# Nanobody design against a FeoA family protein

The target is a FeoA family protein from Candidatus Colimorpha enterica.

Target sequence: MTRKMSELKPGQSGRVTELHNTGDIRRRLLDLGFTPGSVVRCIGKSPLGDPTAFSVKGTVIAVRRADSEKITVAAEERKDNYR

Starting nanobody, numbered sequentially along the chain: QVQLQESGGGLVQPGGSLRLSCAASGRISSNSAMSWFRQAPGKEREFVAVANRDGGGTFYADSVQGRFTVSRDDAKNTVYLQMNSLKPEDTAVYYCAIIDFITPDEASIYWGQGTQVTVSS

Here is the predicted structure of the unmutated complex.
Amino acid sequence: MTRKMSELKPGQSGRVTELHNTGDIRRRLLDLGFTPGSVVRCIGKSPLGDPTAFSVKGTVIAVRRADSEKITVAAEERKDNYR
Amino acid sequence: QVQLQESGGGLVQPGGSLRLSCAASGRISSNSAMSWFRQAPGKEREFVAVANRDGGGTFYADSVQGRFTVSRDDAKNTVYLQMNSLKPEDTAVYYCAIIDFITPDEASIYWGQGTQVTVSS
Repeated sequence: MTRKMSELKPGQSGRVTELHNTGDIRRRLLDLGFTPGSVVRCIGKSPLGDPTAFSVKGTVIAVRRADSEKITVAAEERKDNYR
Repeated sequence: QVQLQESGGGLVQPGGSLRLSCAASGRISSNSAMSWFRQAPGKEREFVAVANRDGGGTFYADSVQGRFTVSRDDAKNTVYLQMNSLKPEDTAVYYCAIIDFITPDEASIYWGQGTQVTVSS
């Protein structure tokens, strides 16, 4: 099952499936490691509402909701899956 | 402008404990997340733990859940990682990373230089 990357709560992770971003922002996100198959994790959210910090490819990127809501992720396969 | 100084690493036997500290010098806004990452030899750096600002909670990688505790002292701009029940696979360089949510559209991310933790008999 898939959901928007913006829906990840702190501590949750998912595997990128699609990017619906366009233009320069899409190119930047792909260059930063938000590519299909990459695992991303939400590590913290701004109490000011935006942005949210995600871990990807061993680094941390702050992404605004307007951009993260256009990236879809799949529930990660894990030993302790939700069942 | 913000500098992070990690301490507390070292050599410890399996089953032992260590406490890491990371102090930030310079200005950190009250809206920050303080986190730990680690990188074992030949592996990609991975998330370990994060302490978010008040009400945001603490979160851990599955591999350390129940054994490690992250905490912060905001008066000292310091994040801690208490590591218990250490295993050889916890051997890595541990980095602190602070995410400072300065504006609604932007965050600054700061990294420490790392401290070595070695778990071996």

All structures and binding effects here are computed estimates that experiments would have to confirm.

## Variant 1

How do Asn52Asp and Phe59Ile affect binding relative to the starting nanobody, the current lead?

Prediction: Greatly reduced binding. In the lead's CDR2, Asn52 hydrogen-bonds to the backbone of target Ile43, and Phe59 rests on target Pro10 and Gly11. The variant has no reliable bound structure. Aspartate lacks the amide hydrogen-bond donor and isoleucine lacks the flat ring, so either could be responsible.

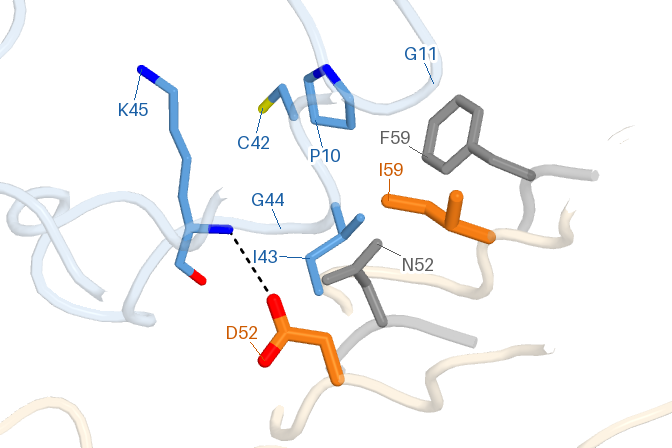
Phe59Ile and Asn52Asp, with old side chains gray, new ones orange, and target residues including Pro10, Gly11 and Ile43 blue. In every panel, a dashed line is a polar contact in that particular model; the description keeps to bonds found in a majority of the models.

## Variant 2

Is a variant with Asn31Thr, Asn52Arg and Pro104Ala at least as good as the current lead?

Prediction: No, it falls far short. The lead's Asn31, in CDR1, lies against target Pro47, while its Pro104, in CDR3, only grazes target Leu48, Asp50 and Pro51. The variant cannot be placed with confidence. Arginine's long, charged side chain may be unable to replace the short link from Asn52 to the target backbone.

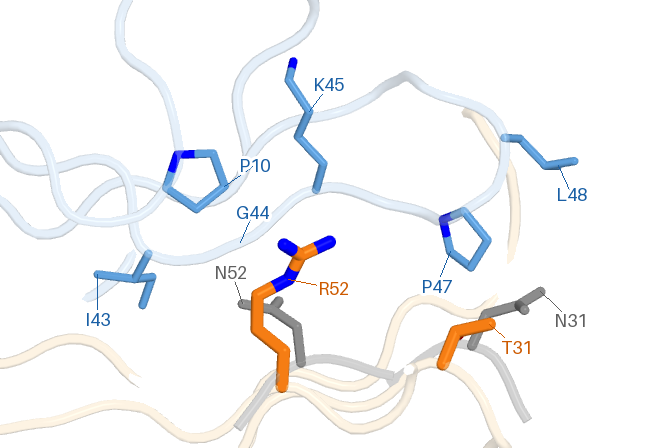
Asn52Arg and Asn31Thr near target Ile43, Lys45 and Pro47.

## Variant 3

Do Ile99Met, Phe101Gly and Pro104Met improve binding, or are they a liability?

Prediction: They are a serious liability. In the lead's CDR3, Ile99 touches target Ala53 and Val60, and Phe101 covers target Lys45, Ser46 and Pro51. No dependable binding arrangement emerges. Glycine removes the whole ring and loosens the loop, plausibly costing more than either methionine can return.

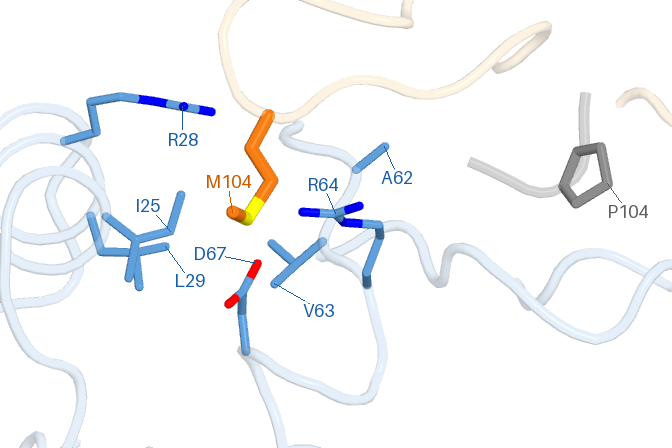
Pro104Met laid onto the earlier design's pose, near target Arg28, Leu29 and Arg64.

## Variant 4

Do Phe59Leu, Phe101Leu and Glu106Arg make this a weaker binder?

Prediction: Yes, a much weaker one. Both rings give way to leucine, and the charge reverses at binder position 106, which only brushes target Pro51. How the variant would bind is uncertain. Leucine keeps the hydrophobic character, so ring shape may matter, though the charge reversal clouds that inference.

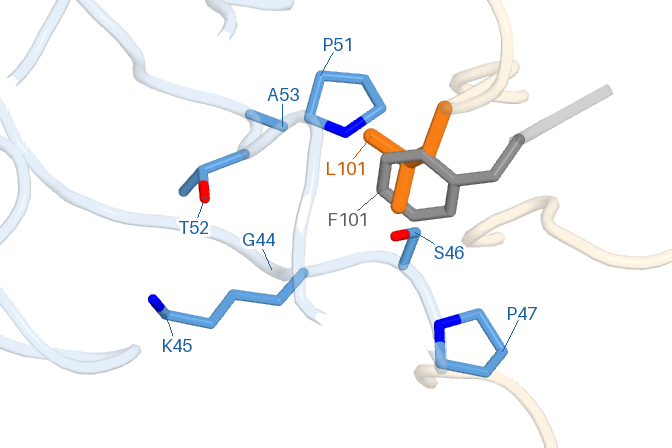
Phe101Leu beside target Lys45, Ser46 and Pro51.

## Variant 5

What happens to binding with Asn31Trp, Phe59Thr and Asp105Thr?

Prediction: Binding decreases. The binder's Trp31 keeps target Pro47 and also reaches Leu48. Its Thr59 still meets target Pro10 and Gly11, and Thr105, like the aspartate before it, skims target Asp50, Pro51 and Arg64. These contacts do not explain the decline, although threonine offers much less nonpolar surface than phenylalanine.

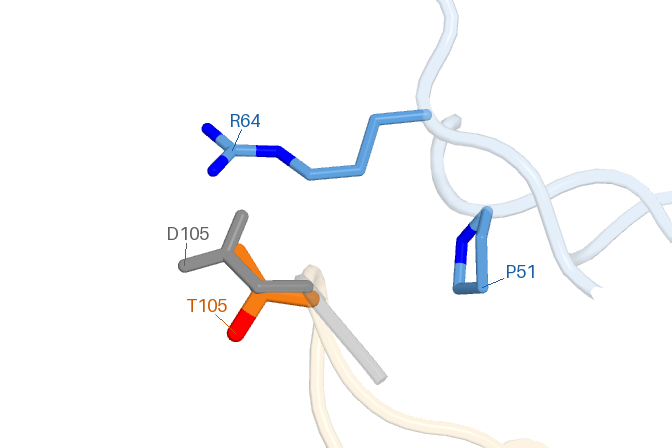
Asp105Thr near target Pro51 and Arg64.

## Variant 6

What is the binding consequence of Asn52His, Phe101Lys and Pro104Asp?

Prediction: Sharply reduced binding. No trustworthy complex is found. Histidine may not reproduce the hydrogen-bond geometry of the binder's Asn52. Lysine replaces the ring lying against target Lys45 with a flexible chain of like charge, and aspartate adds negative charge near target Asp50.

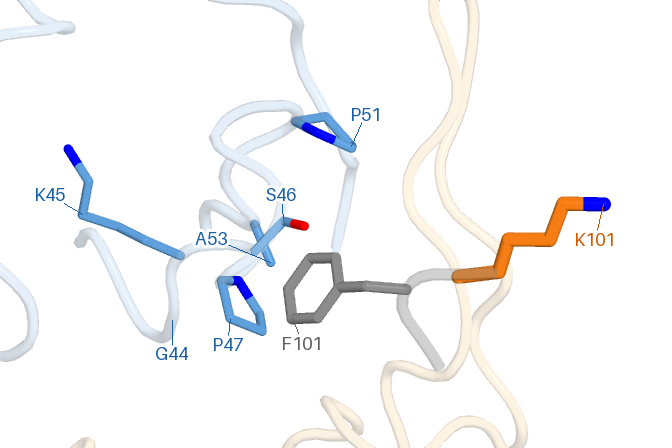
Phe101Lys laid onto the earlier design's pose, beside target Lys45, Ser46 and Pro51.

## Variant 7

Does a variant with Pro104Ala and Asp105Asn clear the bar set by the current lead?

Prediction: Yes, and surpasses it. Before and after, binder position 104 lightly touches target Leu48, Asp50 and Pro51, and position 105 lightly touches target Asp50, Pro51 and Arg64, so contacts leave the gain unexplained. Alanine may let CDR3 relax, and asparagine may ease repulsion from target Asp50. Both changes are carried forward in the new lead.

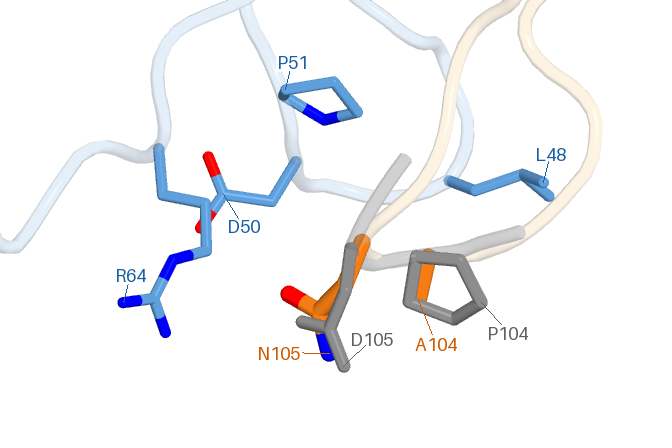
Asp105Asn and Pro104Ala near target Leu48, Asp50, Pro51 and Arg64.

## Variant 8

Are Asn31Ala, Phe59Ile and Thr103Ile an improvement or a liability?

Prediction: They are a major liability. The binder's Ala31 loses target Pro47. Its Ile59 keeps target Pro10 and Gly11 and adds Ile43, while Ile103 grazes only target Leu48, where threonine also reached Asp50 and Pro51. Framework Glu44 comes away from target Lys57. The scattered losses apparently outweigh the added contact.

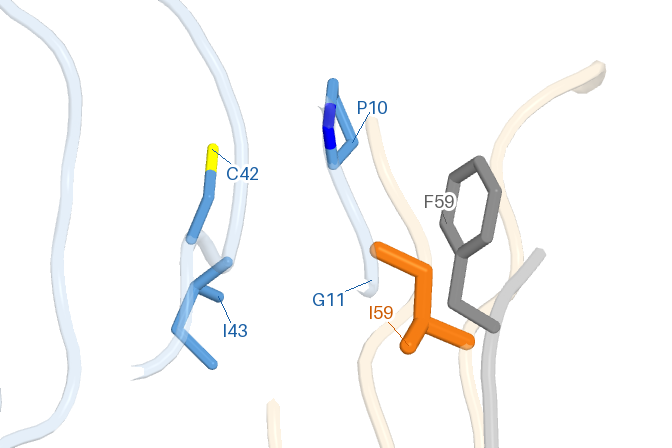
Phe59Ile beside target Pro10, Gly11 and Ile43.

## Variant 9

Would Ile102Pro, Glu106Ser and Ala107Phe weaken binding?

Prediction: Yes, binding is weaker. Binder positions 102 and 106 lose their faint contacts with target Leu48 and Pro51, respectively. Phe107 presses on target Pro51 and Ala62, which alanine only brushed, and the binder's Ala104 settles against target Leu48. However, framework Glu44 again leaves target Lys57. Proline and the bulky ring may reshape CDR3 at a cost to the overall fit.

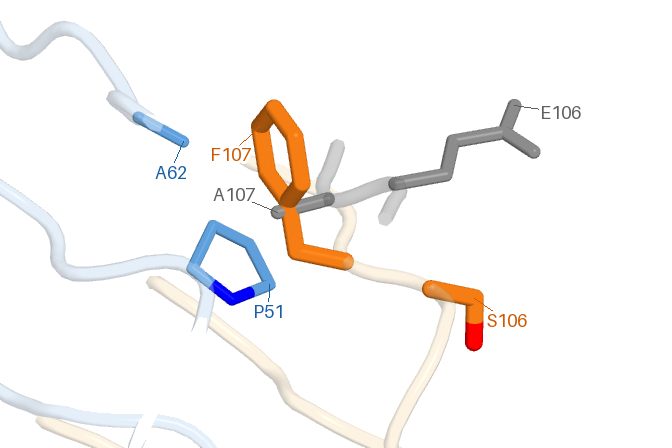
Ala107Phe and Glu106Ser near target Pro51 and Ala62.

## Variant 10

If Val50Ile, Asn52Tyr and Phe101Ile are introduced, what happens to binding?

Prediction: Binding decreases steeply. In the current lead, Val50 and Asn52 both engage target Ile43, and Phe101 spans target Gly44, Lys45, Ser46, Pro51 and Ala53. The variant finds no convincing placement. Larger CDR2 side chains may crowd the target strand, and branched isoleucine probably covers less than the ring.

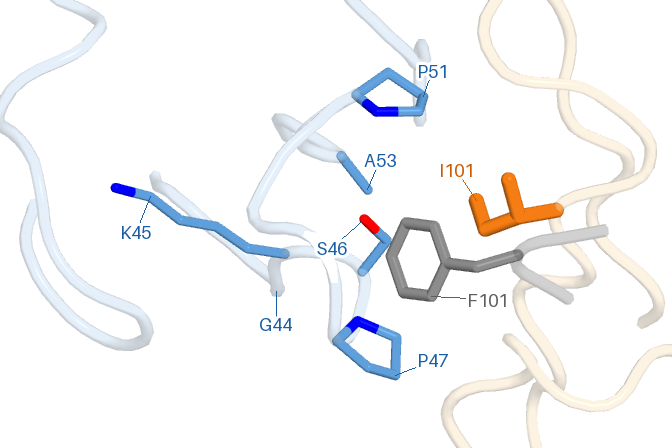
Phe101Ile among target Gly44, Lys45, Ser46, Pro51 and Ala53.

## Variant 11

How do Asn31Tyr, Phe101Tyr and Ala107Leu bear on binding?

Prediction: Much reduced binding. The binder's Tyr31 keeps target Pro47, and Leu107 leans on target Ala62. Tyr101 hydrogen-bonds to the backbone of target Gly44 and still touches Ser46, but no longer covers Lys45, Pro51 or Ala53. Framework Glu44 and Trp111 lose target Lys57 and Val60, respectively. A new hydrogen bond seems poor compensation for so much lost packing.

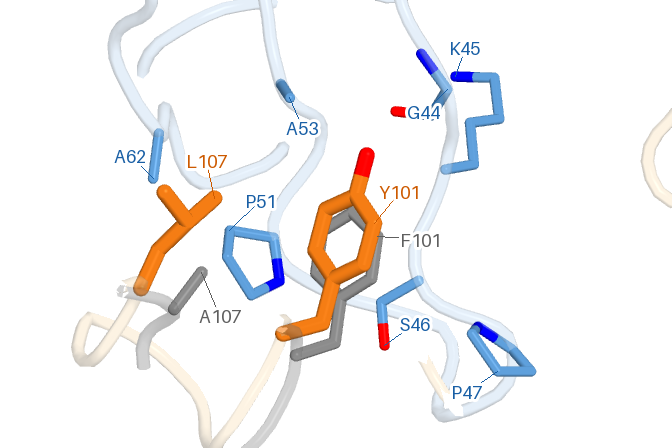
Phe101Tyr and Ala107Leu near target Gly44, Ser46, Pro51 and Ala62.

## Variant 12

Can a variant with Phe59Asn and Glu106Ile keep up with the current lead?

Prediction: No, it falls far short. Its bound structure is too uncertain to show contacts. The lead's Glu106 scarcely meets target Pro51, so the likelier cause is a small polar amide replacing the ring over target Pro10 and Gly11.

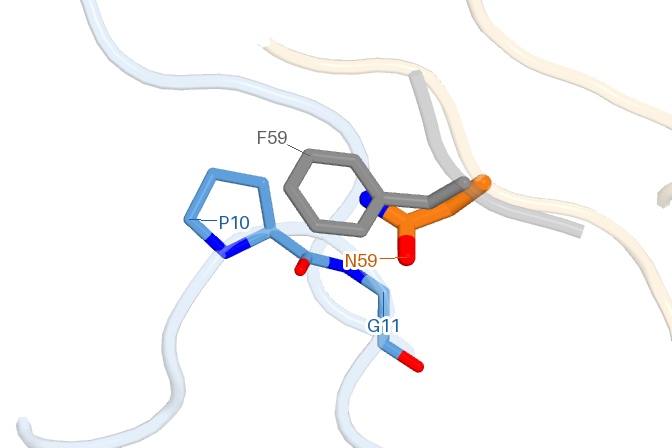
Phe59Asn beside target Pro10 and Gly11.

## Variant 13

Do Asn52Tyr and Phe59Val help binding or hinder it?

Prediction: They hinder it severely. The binder's Tyr52 gives up the hydrogen bond to target Ile43, instead resting on target Gly44 and bonding to the backbone of Lys45. Its Val59 keeps target Pro10 but loses Gly11. The relocated bond and the smaller side chain may both loosen the hold of CDR2.

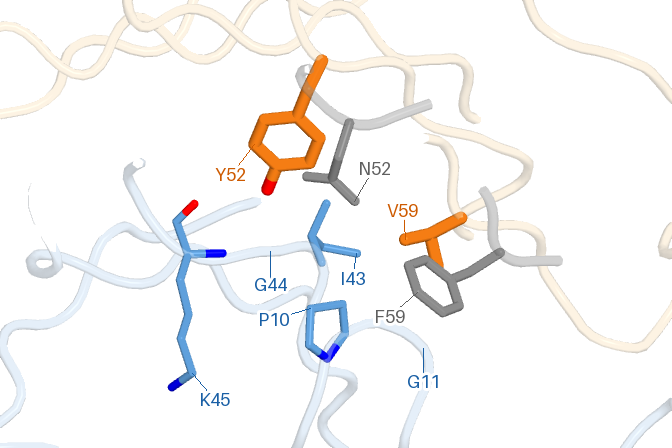
Asn52Tyr and Phe59Val near target Pro10, Gly11, Ile43, Gly44 and Lys45.

## Variant 14

Do Asn105Asp and Ile109Val make the nanobody a weaker binder?

Prediction: Not weaker, just about equivalent. In CDR3, Val109 meets target Val60 as isoleucine did, and the restored Asp105 still skims target Asp50, Pro51 and Arg64. Unless the changes offset each other, this suggests that removing the charge mattered little in variant 7. The current lead stays, with Asn105 and Ile109.

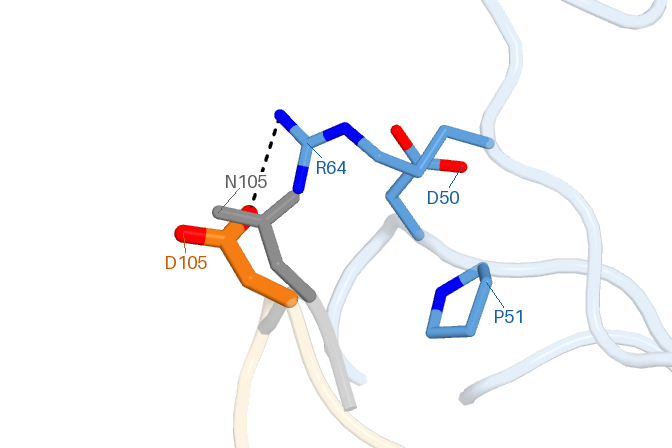
Asn105Asp near target Asp50, Pro51 and Arg64.

## Variant 15

What becomes of binding with Asn52Lys, Phe101Leu and Asn105Asp?

Prediction: Binding drops greatly. No credible bound arrangement is found. Binder Asp105 was tolerated in variant 14, which points toward the other changes. Lysine may be too long to keep the bond to target Ile43, and leucine too small to cover the patch around target Ser46 and Pro51.

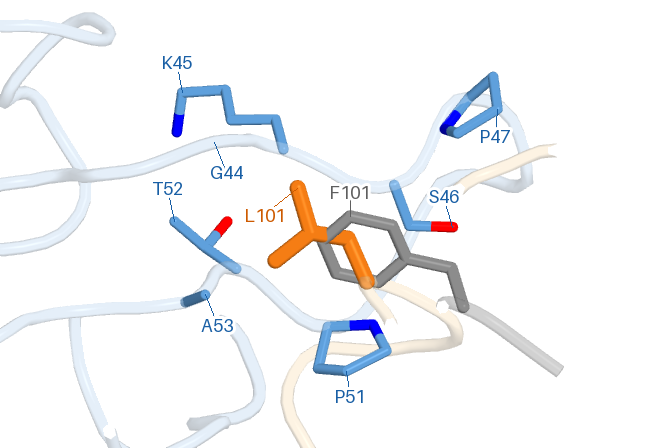
Phe101Leu laid onto the earlier design's pose, beside target Lys45, Ser46 and Pro51.

## Variant 16

What is the effect on binding of Ala33Leu, Asn52Gln and Glu106Gly?

Prediction: Enhanced binding. In CDR1, Leu33 reaches target Ile43 and Gly44, where alanine had no lasting contact. The binder's Gln52 exchanges the hydrogen bond for light contact with target Pro10, Ile43, Gly44 and Lys45. Its Gly106 grazes target Pro51 as glutamate did, and Ile99 loses target Ala53. Leucine filling unused space is a plausible explanation, though no variant tests it alone. All three changes pass into the new lead.

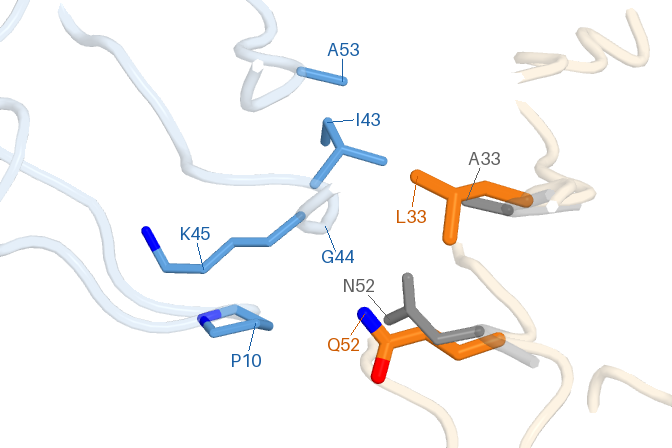
Asn52Gln and Ala33Leu near target Pro10, Ile43, Gly44 and Lys45.

## Variant 17

Does a variant with Asn31Asp, Ser32Ala and Gly57Asp at least match the current lead?

Prediction: Yes, and surpasses it. The binder's Asp31 lies against target Pro47 as asparagine did. Positions 32 in CDR1 and 57 in CDR2 make no steady target contact before or after, yet the binder's Gln52 now hydrogen-bonds to the backbone of target Ile43. The changes may act indirectly by repositioning the loops, and all three are kept.

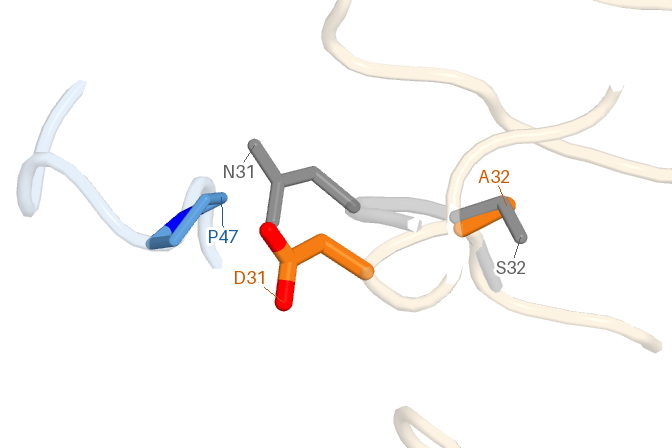
Asn31Asp and Ser32Ala with target Pro47.

## What this target wants

Variant 17 is the best design overall, with a confidently modelled interface and predicted binding far better than at the start. It carries Asn31Asp, Ser32Ala, Ala33Leu, Asn52Gln, Gly57Asp, Pro104Ala, Asp105Asn and Glu106Gly.

Final sequence: QVQLQESGGGLVQPGGSLRLSCAASGRISSDALMSWFRQAPGKEREFVAVAQRDGGDTFYADSVQGRFTVSRDDAKNTVYLQMNSLKPEDTAVYYCAIIDFITANGASIYWGQGTQVTVSS

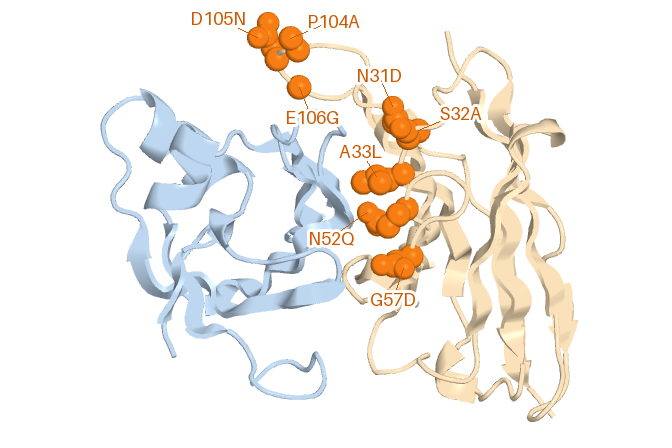
The final complex, with the target pale blue, the binder pale orange and side chains that differ from the start as orange spheres.

The predictions favor hydrophobic cover on two target patches. Binder Leu33, Phe47 and Val50 gather around target Ile43, while binder Phe37, Ile99, Ile109 and Trp111 surround target Val60. At the edges, binder Asp31, Glu44 and Asp62 touch target Pro47, Lys57 and Lys79, respectively, and binder Arg45 hydrogen-bonds to the backbone of target Gly58.

They also favor phenylalanine at binder position 59, over target Pro10 and Gly11, and at 101, across target Lys45 to Pro47, Pro51 and Ala53. Binder position 52 appears to suit a neutral amide, asparagine or glutamine, that can reach the backbone of target Ile43. Small residues are accommodated at binder positions 104 and 106.

The predictions argue against replacing either of those phenylalanines, putting charged or aromatic residues at binder position 52, or adding bulk at 31 or 107. Each was tried only alongside other changes, so these cautions are inferred from recurring patterns.